Biochemist: The target is a bacterial methylated-DNA-protein-cysteine methyltransferase-like protein.

Target sequence: MTNDTSFYENVYKIVRQIPKGSVATYGLIAHWLGSQRASRAVGWALRAAPSGIPAHRVVKKDGTLAHAGVFGGEDFQRGWLEKEGVTFDQEGKVNMEHHVWPGPDDG

Starting antibody Fv, numbered sequentially along each chain: VH: QVQLQQPGTELVNPGASLKMSCKTSGYTSDDDAMHWVKQTPGQGLEWIGAIDFESSFTSYSQKFKGKATLTTDTSSSTAYMQLSSLTSEDSAVYYCAREEDDVIEYWGQGTSVTVSS VL: QIVLTQSPSSLAVSVGEKVTLSCKSSQSLLNEDLKQNYLAWYQQKSGRSPKLLLHWGSIRDSGVPDRFTGSGSGTDFTLTISSVKAEDLAVYYCQQYRGITDTFGGGTKLEIK

Structural biologist: All structures and binding changes here are computed predictions, not laboratory measurements.

Biochemist: What does VL R98K do?

Structural biologist: The candidate ranks lower than the starting design, which stays as the template. In CDR-L3, Arg98 hydrogen-bonds to the backbone of target Arg47 and Ala49, whereas lysine only grazes Arg47 and Ala48. The charge is unchanged, so arginine's branched array of hydrogen-bond donors probably matters.

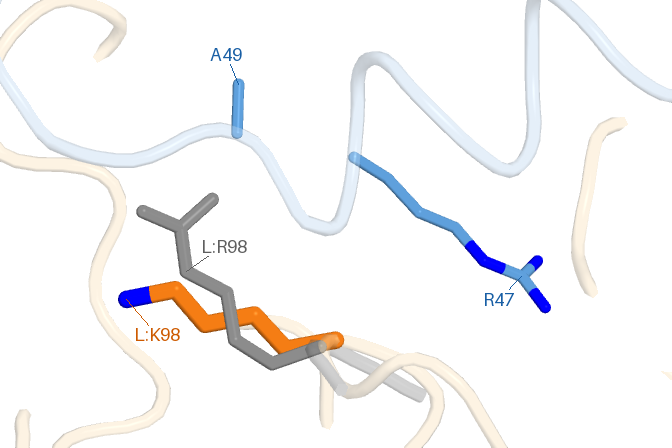
VL R98K, with the old side chain gray, the new one orange, and target Arg47 and Ala49 blue. Each close-up shows one of several predicted models, with close polar atoms joined by dashes; the text goes by what most predictions agree on, which may be fewer bonds.

Biochemist: How about VL D33G, L34F and Y97F together?

Structural biologist: The modelled interface improves, and this becomes the template. In CDR-L1, Gly33 gives up the aspartate's hydrogen bond to the target's Gly52 backbone. Leu34 lay against target His56, Gln77 and Trp80; the larger, flat phenylalanine meets Ala55, Ala66, His67 and Gln77. In CDR-L3, position 97 keeps its backbone hydrogen bond to target Arg47, which needs no tyrosine hydroxyl.

The pose also shifts, and target Arg40 gains salt bridges to VH Asp32 and Asp52 and a hydrogen bond to the VH Asp31 backbone. No single swap can take the credit.

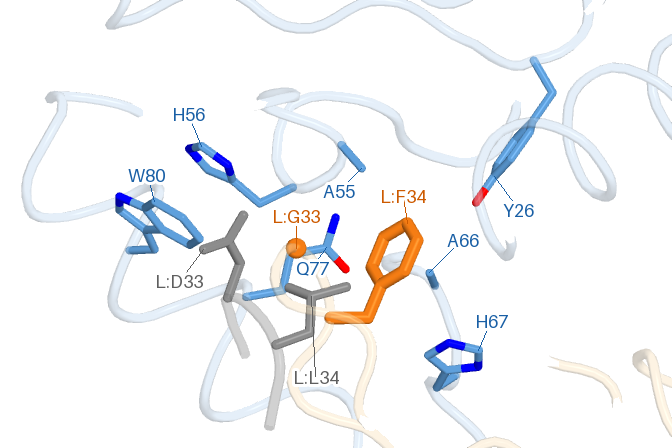
VL L34F and D33G, with target Ala55, His56, Ala66, His67, Gln77 and Trp80.

Biochemist: And VH A33Q, D52W and F57I?

Structural biologist: That candidate ranks far lower and is dropped. Ala33 in CDR-H1 touched target Trp44. In CDR-H2, Asp52 paired with target Arg40, and Phe57 nestled among Phe7, Tyr8, Ala41, Trp44 and the target's N-terminus. Crowding, lost charge or the missing ring could each contribute, but the candidate has no reliable pose to inspect.

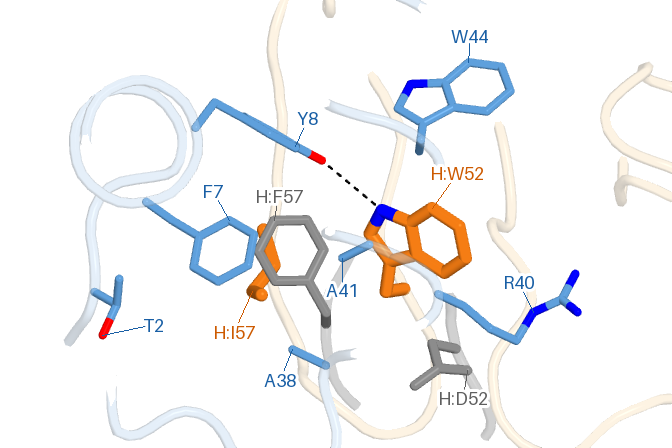
VH F57I and D52W, with target Phe7, Tyr8, Arg40 and Trp44.

Biochemist: What happens with VH S55K, T58M and E99Y?

Structural biologist: Predicted affinity is much lower, so the template stands. Ser55 sat against target Arg37 and Ala38, Thr58 made backbone hydrogen bonds with Met1 and Asn3, and Glu99 in CDR-H3 formed salt bridges with Arg40 and Arg47. Adding a lysine and removing an acid near these target arginines may be unfavorable, though the new arrangement is uncertain.

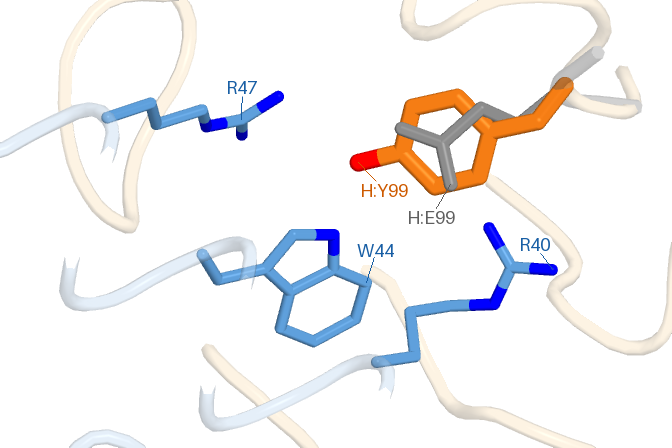
VH E99Y laid onto the template's pose, with target Arg40, Trp44 and Arg47.

Biochemist: What about VL F34V, R98Q and I100D?

Structural biologist: They underperform badly in silico and are not kept. With no trustworthy placement, I can only reason from the old contacts. Valine lacks the ring that reached target Ala66 and His67, glutamine may not reproduce arginine's bonds to the target backbone, and aspartate puts a charge where isoleucine lay against target Asn3 and Tyr8.

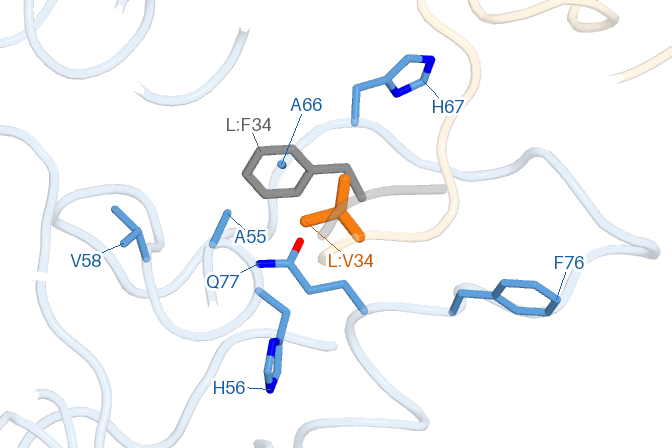
VL F34V, with target Ala55, Ala66, His67 and Gln77.

Biochemist: And VH E99V alone?

Structural biologist: The modelled interface deteriorates sharply, so Glu99 stays. Its salt bridges to target Arg40 and Arg47 vanish, and valine finds no lasting contact. VH Asp31 gains a bridge to Arg40, but VH Glu54 loses target Arg37, and VH Tyr60 its bond to target Asn3. The cost could come from the lost charge pairing, these wider changes, or both.

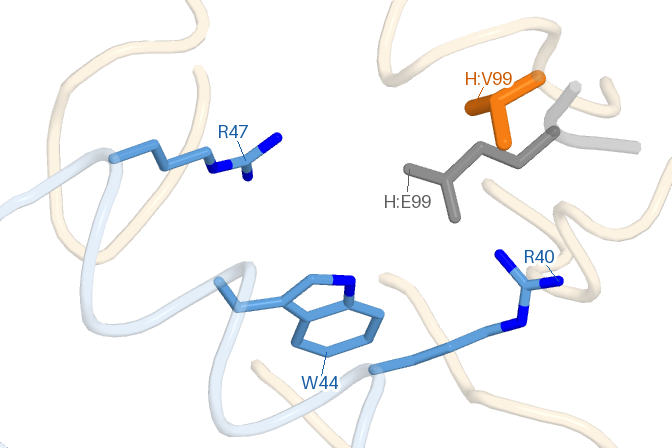
VH E99V, with target Arg40, Trp44 and Arg47.

Biochemist: How does VH S56V fare with VL I59Y and G99S?

Structural biologist: The set is predicted to be very harmful and is discarded. VL Ile59 in CDR-L2 rested on target Val70, while VH Ser56 only brushed target Met1, and VL Gly99 target Arg47 and Ala48. Every replacement is larger, so crowding is plausible, but no dependable pose emerges to show it.

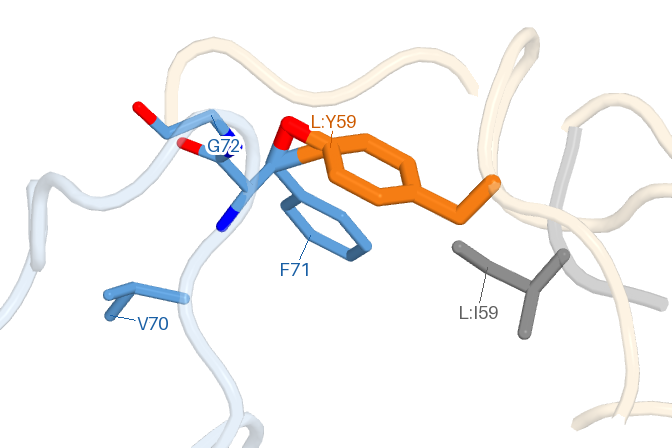
VL I59Y, with target Val70, Phe71 and Gly72.

Biochemist: What does VH S55T do?

Structural biologist: It ranks far lower, and serine stays. Serine contacted target Arg37 and Ala38; threonine keeps only Arg37. Nearby, VH Glu54 loses target Arg37 and VH Phe57 loses target Phe7. The extra methyl, branching close to the backbone, may disturb how CDR-H2 sits.

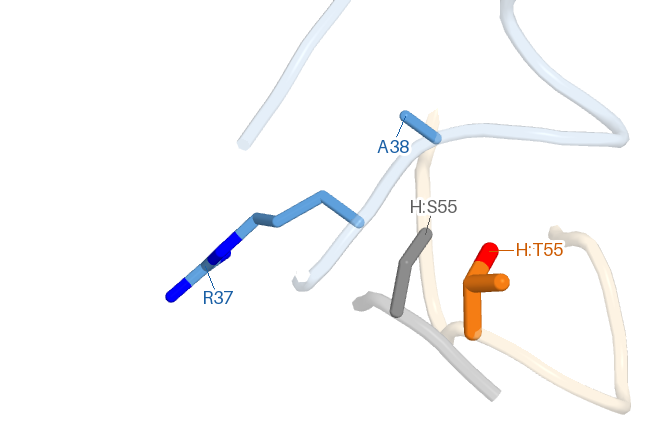
VH S55T, with target Arg37 and Ala38.

Biochemist: And VH F57L?

Structural biologist: Predicted affinity is much lower, leaving the template unchanged. Leucine retains target Thr2 and Ala41 but loses Met1, Asn3 and the aromatic Phe7, Tyr8 and Trp44. The VH Tyr60 backbone bond to Asn3 goes too. Being hydrophobic seems insufficient here, since a broad ring spans a surface that leucine cannot.

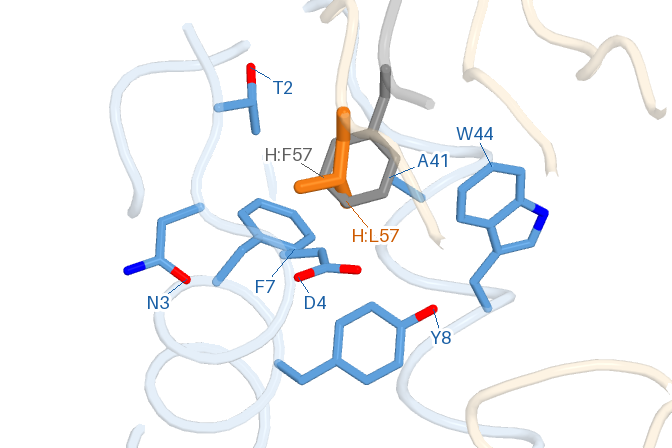
VH F57L, with target Thr2, Phe7, Tyr8, Ala41 and Trp44.

Biochemist: What comes of VH S55Q with VL W56L and I100G?

Structural biologist: Together they are predicted to be harmless, ranking about level with the template, which is retained. VH Gln55 has no persistent contact where serine met target Arg37 and Ala38. VL Leu56 keeps target His67 but loses Val70, and VL Gly100 only skims target Tyr8 and Ala48. A new hydrogen bond from VL Gln36 to the target's Gly73 backbone may compensate. Serine's contacts are apparently dispensable in this combination.

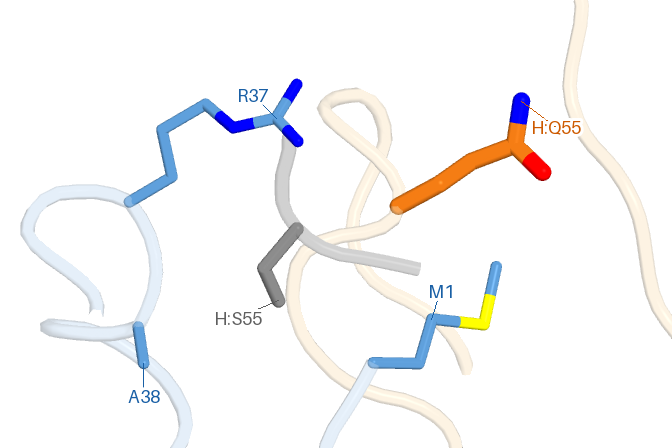
VH S55Q, with target Met1, Arg37 and Ala38.

Biochemist: How about VH E54Y and F57L with VL R98D?

Structural biologist: The candidate underperforms in silico and is set aside. VH Tyr54 touches target Arg37 as glutamate did, but VH Leu57 holds only target Phe7 and Ala41, and VL Asp98 loses arginine's bonds to the target backbone. Target Arg40 loses its salt bridges to VH Asp32 and Asp52, with the latter bonding to the target backbone instead. The contacts don't clearly explain why this costs less than F57L alone.

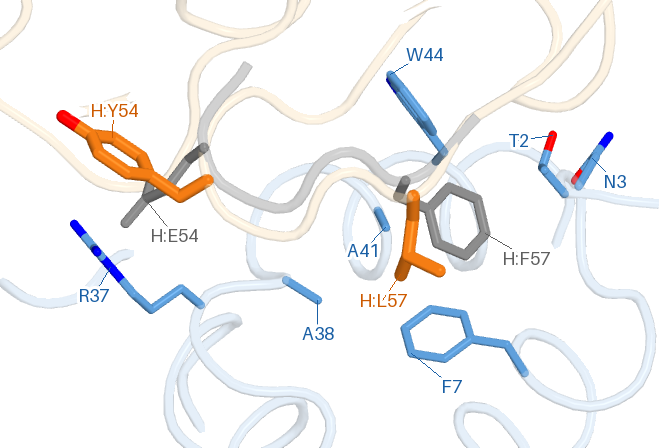
VH F57L and E54Y, with target Phe7, Arg37, Ala41 and Trp44.

Biochemist: And VL K35G?

Structural biologist: It outperforms the template in silico and replaces it. Lys35 in CDR-L1 leaned on target Phe76, which glycine hardly reaches, but neighboring VL Phe34 gains contact with target Leu46. Glycine's backbone freedom may let that ring settle more snugly.

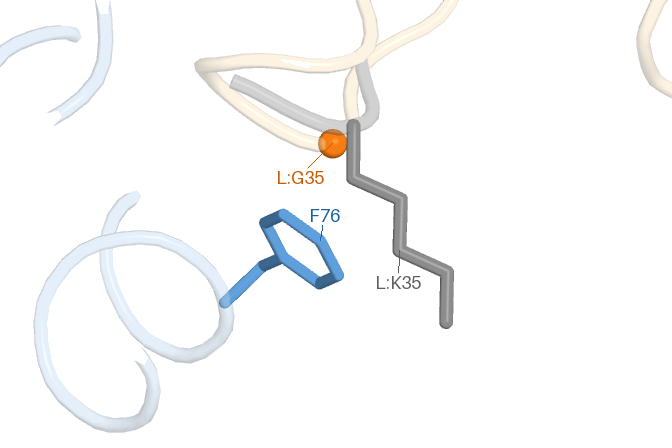
VL K35G, with target Phe76.

Biochemist: What happens with VH E99P?

Structural biologist: Predicted affinity is about the same, and Glu99 is kept. In this template, glutamate bridges only to target Arg40, and proline makes no stable contact. Arg40 instead gains a salt bridge to VH Asp31 and switches its backbone partner from VH Asp31 to Asp30, while VH Ala33 loses target Trp44. Valine also brought that Asp31 bridge, so it cannot alone explain the tolerance. Proline's effect on loop shape, or the different template, might.

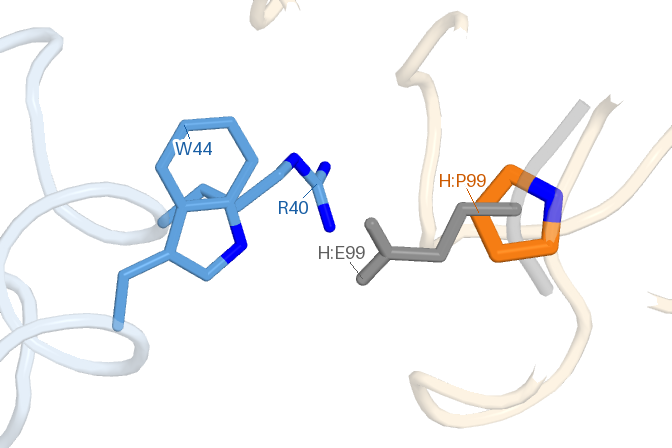
VH E99P, with target Arg40 and Trp44.

Biochemist: What about VH S55A with VL N31Q and D102E?

Structural biologist: The modelled interface deteriorates greatly, and the template stays. VH Ser55 adjoined target Arg37 and Ala38, VL Asn31 hydrogen-bonded to the backbone of target Leu46 and Arg47, and VL Asp102 formed a salt bridge with Arg47. Both VL swaps add a methylene, which could misplace their polar groups, while alanine removes a hydroxyl. The pose is too uncertain to separate these effects.

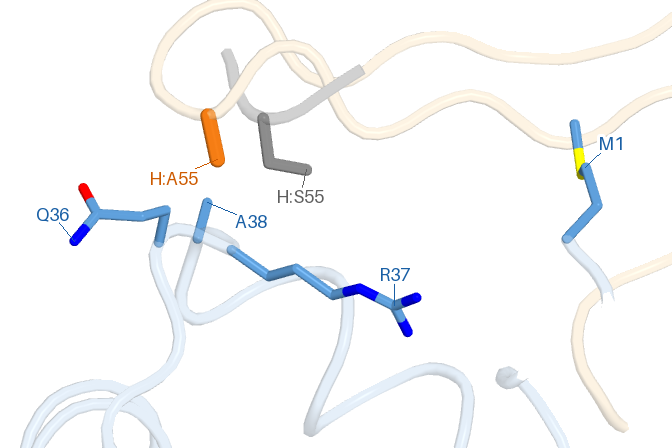
VH S55A, with target Arg37 and Ala38.

Biochemist: And VH A50I, F57I and D102S?

Structural biologist: This candidate ranks far lower and is not carried forward. Ala50 and Phe57 both contacted target Trp44, while Asp102 in CDR-H3 only grazed target Arg47 and His67. Added bulk and a missing ring beside Trp44 are plausible causes, but no clear binding arrangement is predicted.

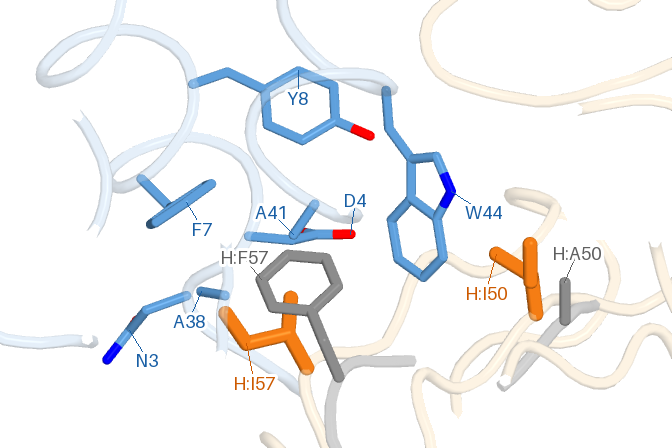
VH F57I and A50I, with target Phe7, Tyr8, Ala41 and Trp44.

Biochemist: Which design ranks highest overall?

Structural biologist: The one carrying VL D33G, L34F, K35G and Y97F. It ranks far higher than the start, and its interface is confidently predicted.

Its sequence is: VH: QVQLQQPGTELVNPGASLKMSCKTSGYTSDDDAMHWVKQTPGQGLEWIGAIDFESSFTSYSQKFKGKATLTTDTSSSTAYMQLSSLTSEDSAVYYCAREEDDVIEYWGQGTSVTVSS VL: QIVLTQSPSSLAVSVGEKVTLSCKSSQSLLNEGFGQNYLAWYQQKSGRSPKLLLHWGSIRDSGVPDRFTGSGSGTDFTLTISSVKAEDLAVYYCQQFRGITDTFGGGTKLEIK

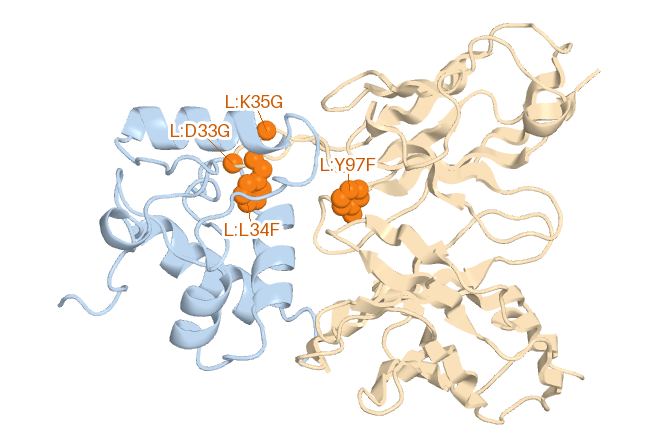
The final complex, with the target pale blue, the binder pale orange and the side chains that differ from the start as orange spheres.

Biochemist: So what does this target want from a binder?

Structural biologist: The predictions favor an aromatic ring at VH 57 against target Phe7, Tyr8 and Trp44, and arginine at VL 98 to bond with the target backbone from Arg47 to Ala49. Single swaps support both. In CDR-L1, they favor Phe34 flanked by glycines, though only Gly35 has support in isolation.

They also favor acids around the target's arginines, with VH Asp52 and Glu99 at Arg40 and VL Asp102 at Arg47, although proline is tolerated at VH 99. Small VH Ala33 and Ala50 beside target Trp44, and the short amide of VL Asn31, look worth keeping, but as with those aspartates, the evidence comes from combined swaps.

The predictions argue against leucine at VH 57, lysine at VL 98, and the beta-branched threonine at VH 55 and valine at VH 99. Even a conservative-looking swap can lower predicted affinity sharply here.